# A nanobody meets a tRNA-binding domain

Our target is a tRNA-binding domain-containing protein from Bacteria candidate phyla. The site we are looking at consists mostly of loops, with a few strand and helix residues.

Here is the target, possibly one domain of the full protein: MLREHFMKINFKNIFSLFKPSSDNIIDDKVVVAEVLSFEKHPNADRLRVVKLNTGDKVVEPIVCGAFNFEVGDKVVLALPDAEITHNLRDPEGKPFTLTKATIRGVESQGMICAAYELGVGSLNDEPGILILKPEAQTGSKFSPDLIQ

And here is our starting nanobody: DVQLVESGGGLVQAGGSLRVSCAASGRTSSSYDYGWFRQAPGKEREFVAAIYPSGGSTYYADSVKGRFTISRDSAKNTVYLQMNSLKPEDTAVYYCAAGDYFYLNLLRNPEAYDYWGQGTQVTVSS

The two are predicted to dock like this:
Amino acid sequence: MLREHFMKINFKNIFSLFKPSSDNIIDDKVVVAEVLSFEKHPNADRLRVVKLNTGDKVVEPIVCGAFNFEVGDKVVLALPDAEITHNLRDPEGKPFTLTKATIRGVESQGMICAAYELGVGSLNDEPGILILKPEAQTGSKFSPDLIQ
Amino acid sequence: DVQLVESGGGLVQAGGSLRVSCAASGRTSSSYDYGWFRQAPGKEREFVAAIYPSGGSTYYADSVKGRFTISRDSAKNTVYLQMNSLKPEDTAVYYCAAGDYFYLNLLRNPEAYDYWGQGTQVTVSS
Repeated sequence: MLREHFMKINFKNIFSLFKPSSDNIIDDKVVVAEVLSFEKHPNADRLRVVKLNTGDKVVEPIVCGAFNFEVGDKVVLALPDAEITHNLRDPEGKPFTLTKATIRGVESQGMICAAYELGVGSLNDEPGILILKPEAQTGSKFSPDLIQ
Repeated sequence: DVQLVESGGGLVQAGGSLRVSCAASGRTSSSYDYGWFRQAPGKEREFVAAIYPSGGSTYYADSVKGRFTISRDSAKNTVYLQMNSLKPEDTAVYYCAAGDYFYLNLLRNPEAYDYWGQGTQVTVSS
């Protein structure tokens, strides 16, 4: 048993998660990250370019249109190839796979999620990204219990 | 390299309907995301609706949901906004915008869009 679970470190063998398609869990590429720094976007006054720590590595640049965060905040980062299935407050929309995007000339390496992109808010809520509890573990998967 | 021209604005009574159009031209115009924004006098430009490329998902501001429908005709390179049950508070200049592969948290940020039309006036009388 343990030796087969040891192989999961090198493969897609997740011990408590290698079982079942019945879980409706957030994608592995939607993770808790810490804001390391940010600056104004070179081509847009109301956009920011952000550097994030995912625990494994630093991800930059990330283009973000929100202003409700500070250095040290815990946020939700969707990496390229993430499935965004809970980002609609109304389930009319179809899920989409996130890609890198060039936004006003800067190629963003992911998306910092707002509440509505994670299915826990409305598109018309106050503009902003979701800020997590300070104790949220950098590099872990997002779950709703991490919301303040 | 993308040009956007809005049309179809005008004066309409409250409760009425109007369709505005955005004709897109230029290279790769069919692959862009399109948004409708509006700006009333003395107010900031606000998000109305967005549509992804080619049969893609649509998104609406809560204030227009159920009343407005965004659509696109790929053959005509035209994006439409059908506005029903119009209210005086819908009075604004309506702008079409286009940009590349948006993240949803940027859909309602006008500075994320690369290309803009010059707008078409919609006036809803009481």

Numbering runs sequentially along each chain. Every structure and outcome here is computed, and none rests on a binding measurement. Each round starts from the best design so far, the baseline, and all swaps are in the binder.

## Round 1: E111G and Y113V

We begin in CDR3 with E111G and Y113V, and the modelled interaction gets much weaker. No reliable pose emerges. Binder E111 lies against target A44, D45 and R46, hydrogen-bonding to the backbone of the last two, while Y113 only grazes target R104. Losing the glutamate seems the likelier cause, but the swaps come together.

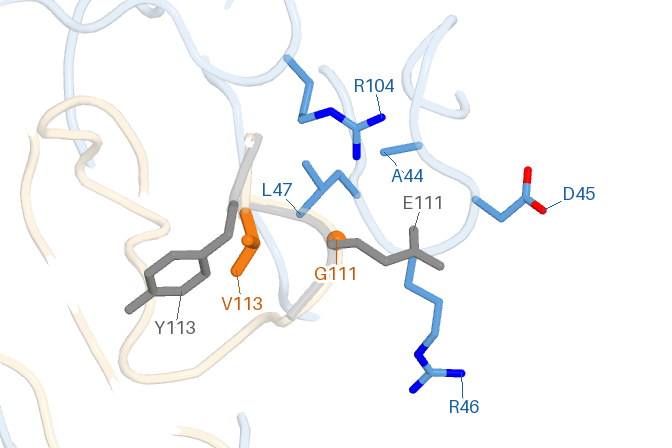
E111G and Y113V overlaid on the baseline pose near target D45, R46 and R104, with old side chains gray, new ones orange and target residues blue. The close-ups each come from a single predicted structure, whose polar contacts are dashed; the discussion ignores those that don't recur across predictions.

## Round 2: N105I and R108T

N105I with R108T makes the predicted interaction far weaker. In the baseline, N105 hydrogen-bonds to the backbone of target I112, and R108 to that of target L123. Isoleucine's side chain cannot hydrogen-bond and threonine has little reach, which may explain why the variant cannot be placed with confidence.

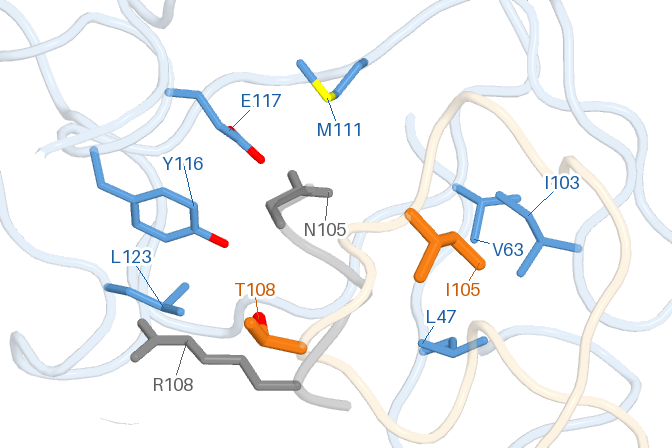
N105I and R108T overlaid on the baseline pose near target E117 and L123.

## Round 3: N105Y and N109Q

With N105Y and N109Q, modelled binding weakens sharply. Both asparagines bond to target backbone, N109 at R46. Larger replacements may spoil that spacing, though we have no trustworthy pose to check.

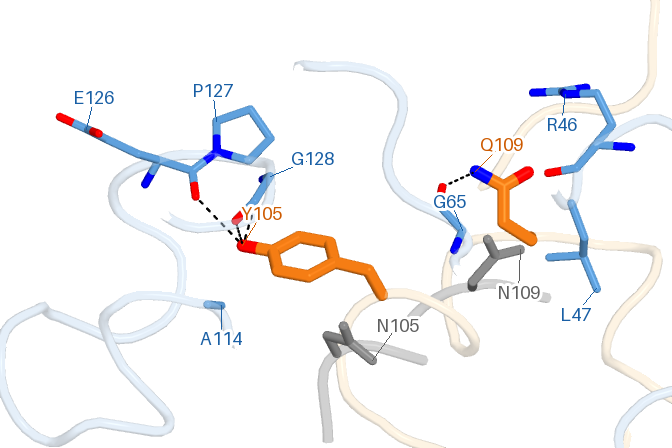
N105Y and N109Q with target R46, G65 and G128.

## Round 4: N105L and E111R

Next come N105L and E111R, and the computed interaction is much weaker. Leucine removes a polar side chain, and arginine brings positive charge to a position beside target R46 and R104. Either could explain the lack of a settled pose.

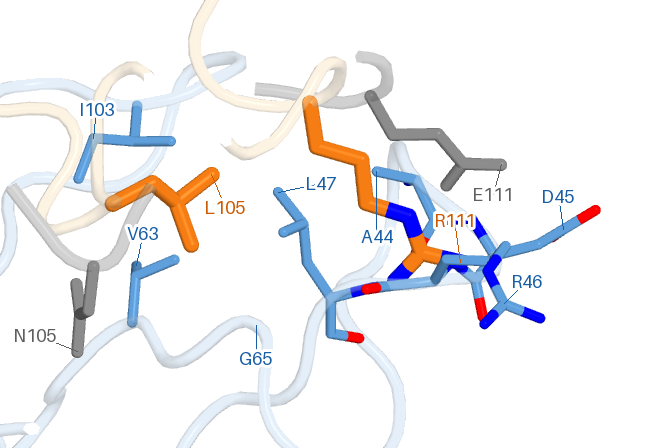
N105L and E111R overlaid on the baseline pose near target D45, R46 and V63.

## Round 5: Y103F and L104F

Y103F and L104F strengthen the modelled interaction. Without its hydroxyl, binder residue 103 loses hydrogen bonds to the backbone of target T99, S108 and G110, but still touches L98 and M111.

Binder residue 104 leaves target F96 and spreads across A114, Y116, L123 and D125, keeping its backbone bond to target E117. Nearby, binder N105 gains a bond to the backbone of target G128. The broad ring's packing plausibly outweighs the lost bonds, although neither swap is tested alone. Both enter the baseline.

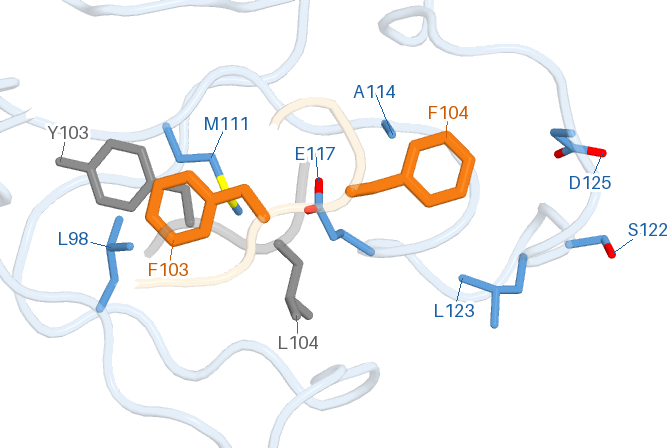
Y103F and L104F with target L98, M111, A114 and L123.

## Round 6: Y52S and S57G

Moving to CDR2, Y52S and S57G give a stronger predicted interaction. Where binder Y52 simply rests against target R89, serine also bonds to its backbone. Binder residue 57 trades contacts with target L88 and P91 for a backbone-to-backbone bond with R89.

That arginine also gains a salt bridge to binder D100 and contacts with binder P53 and F102. Smaller side chains may let it nestle between the loops. We carry both swaps forward.

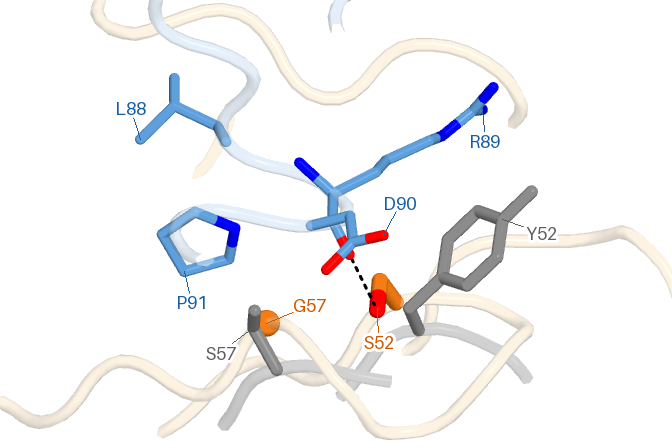
Y52S and S57G with target L88, R89, D90 and P91.

## Round 7: F104Y and Y113E

After F104Y and Y113E, the modelled interaction is far weaker. The nanobody adopts a different pose, with residue 104 leaving its patch for target G65, L88 and P127. Binder residue 113 only brushes target R104 either way. The added hydroxyl may fit the old patch poorly, though the new charge could also matter.

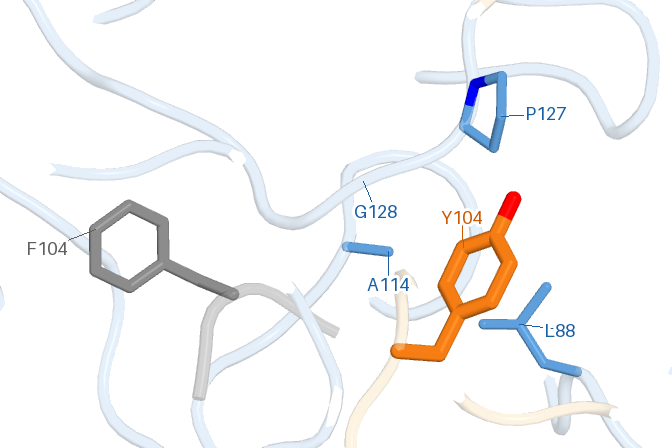
F104Y near target L88 and P127, with the old binder overlaid on the variant's pose.

## Round 8: E111W and D114Q

E111W and D114Q greatly weaken predicted binding, leaving no dependable pose. Tryptophan puts bulk where binder E111 fits against the target's A44–R46 loop, and glutamine cannot keep binder D114's salt bridge to target R104. Stripping two acids from beside these arginines is plausibly costly.

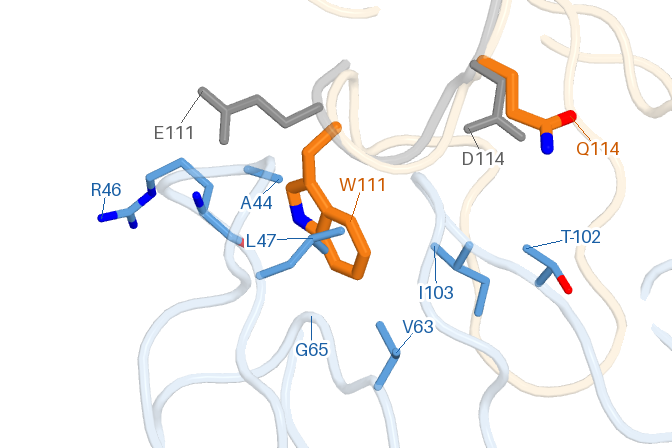
E111W and D114Q overlaid on the baseline pose near target A44, R46 and I103.

## Round 9: F104Q and L106K

For F104Q with L106K, the computed interaction comes out much weaker, and the placement is uncertain. Glutamine gives up the ring's broad packing. Lysine adds a charge where leucine lightly meets target L47, G65 and I103, largely nonpolar neighbors that probably suit it poorly.

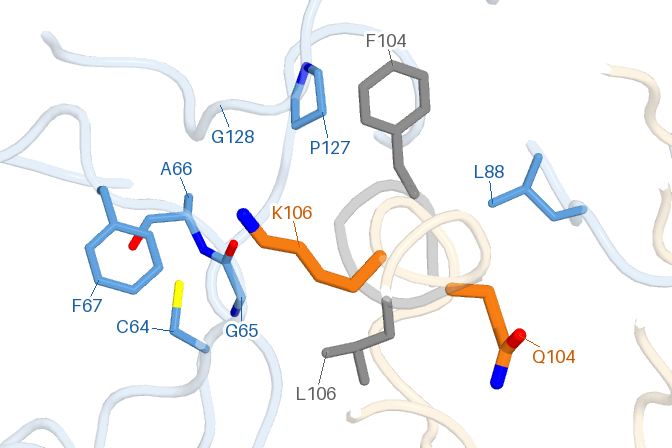
F104Q and L106K overlaid on the baseline pose near target G65, L88 and P127.

## Round 10: G56D and Y59F

G56D and Y59F leave the modelled interaction about the same. Binder residue 56 stays at the fringe of target R89 and P91. Binder residue 59 loses its hydrogen bond and packing with target L88 but keeps L123.

The salt bridge from binder D100 also goes, while L106 gains contact with target I103, and R108 with target D125 and P127. These changes may cancel. The baseline stays.

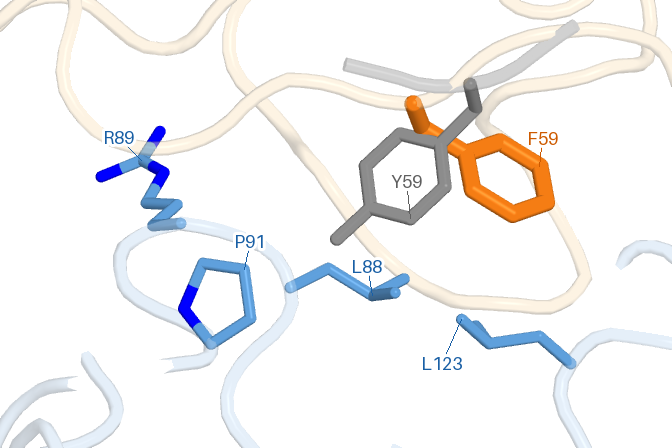
Y59F with target L88, R89, P91 and L123.

## Round 11: Y59T and F104S

Pair Y59T with F104S, and the predicted interaction gets weaker. Threonine lets go of target L88 and bonds to L123 and N124. Serine adds a bond to target E117 but loses the ring's packing. The pose shifts, taking binder S52 from target R89 to D90. The new hydrogen bonds apparently do not repay those losses.

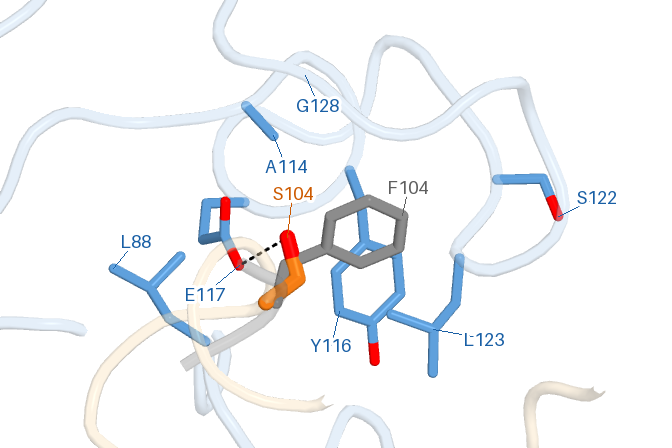
F104S with target A114, Y116, E117 and L123.

## Round 12: Y101T and F103Y

With Y101T and F103Y, the modelled interaction gets stronger. Binder residue 101 gives up target T102 and I103 and now just skims R89. The restored binder Y103 touches target M111, loses L98 and recovers none of its original hydrogen bonds.

Binder L106 gains packing against target I103, but binder P53 and L107 lose contacts. These contacts do not readily explain the gain. Both swaps join the baseline.

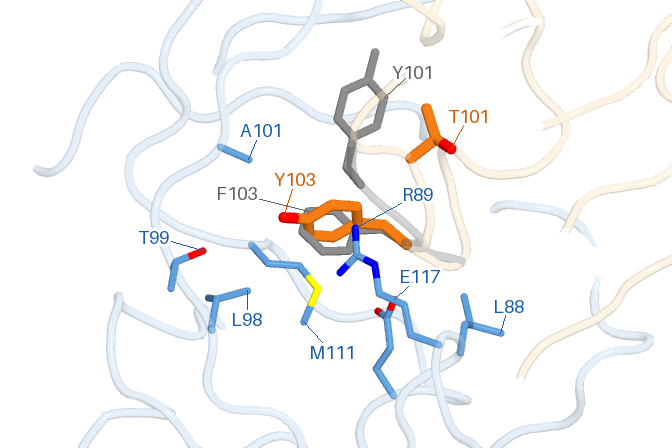
Y101T and F103Y with target R89, L98 and M111.

## Round 13: D33G and F102K

D33G, in CDR1, and F102K produce a far weaker computed interaction. Glycine removes a salt bridge to target R89. Lysine abandons the ring's contacts with target L88 and R89 and bonds to T99. As the pose shifts, binder S52 and D100 lose R89 too, suggesting that the cradle around this arginine depends on its acid, its ring or both.

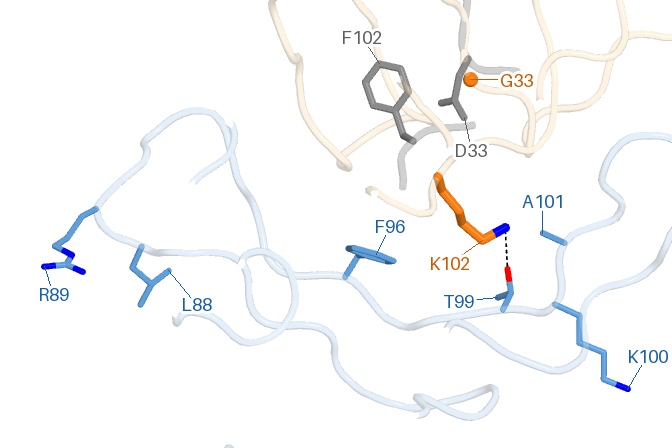
D33G and F102K with target L88, R89 and T99.

## Round 14: E111R and A112D

E111R returns with A112D, and modelled binding weakens greatly, with no convincing pose. Besides reversing the charge beside target R46, this puts an acid where alanine touches the hydrophobic target L47. Both are plausible mismatches.

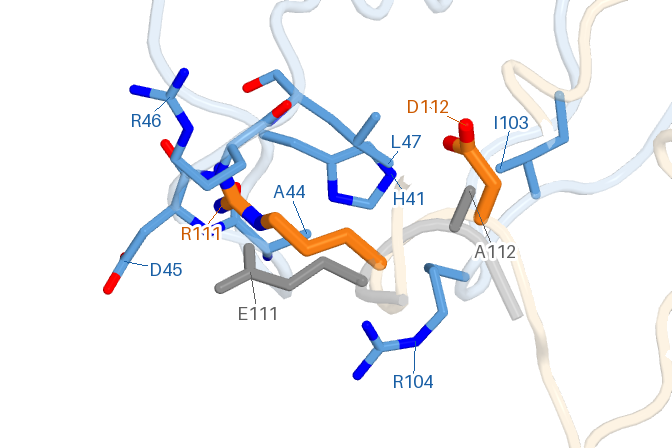
E111R and A112D overlaid on the baseline pose near target R46, L47 and R104.

## Round 15: F102I and F104G

F102I and F104G leave the predicted interaction much weaker. Isoleucine makes a backbone bond to target R89 but loses the packing against L88 and R89. Glycine has no side chain to cover the patch around target Y116. The nanobody shifts, and its S52 and G57 lose their bonds to target R89, so one or both rings probably help hold the pose.

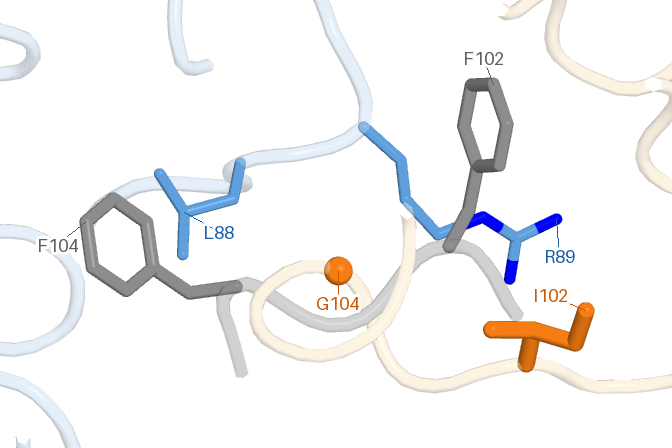
F102I and F104G near target L88 and R89, with the old binder overlaid on the variant's pose.

## The design with Y52S, S57G, Y101T and L104F

Our best design comes from round 12. Its modelled interaction is far stronger than the starting design's, and its interface is predicted with confidence.

Here is its sequence: DVQLVESGGGLVQAGGSLRVSCAASGRTSSSYDYGWFRQAPGKEREFVAAISPSGGGTYYADSVKGRFTISRDSAKNTVYLQMNSLKPEDTAVYYCAAGDTFYFNLLRNPEAYDYWGQGTQVTVSS

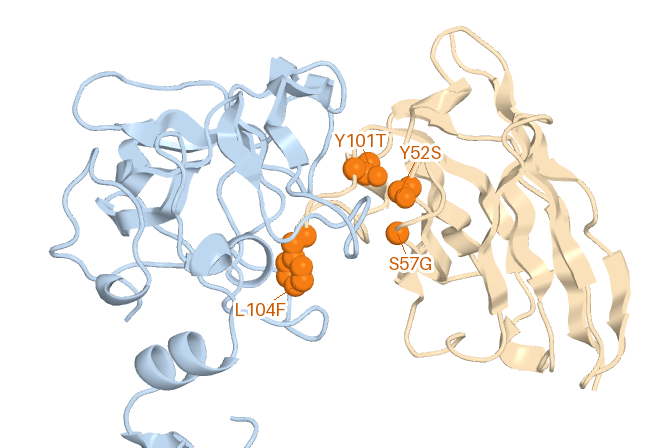
The final complex, with the target pale blue, the binder pale orange and side chains that differ from the start as orange spheres.

So what does this target want? The predictions favor a cradle for target R89, built from the binder's acidic D33 and D100, aromatic F102, and small S52 and G57. They also favor phenylalanine at binder position 104, against target A114, Y116, L123 and D125.

Along the target's backbone, they favor the binder's short amides N105 and N109 and its glutamate E111. Nonpolar binder L106 and A112 meet target I103 and L47, and binder D114 sits beside target R104. Binder positions 59 and 103 appear to accept tyrosine or phenylalanine.

Because the swaps come in pairs, each preference is an inference. With that caution, the predictions argue against replacing binder N105 or E111, making position 104 polar or tiny, adding charge beside nonpolar target residues, or dismantling the cradle around target R89.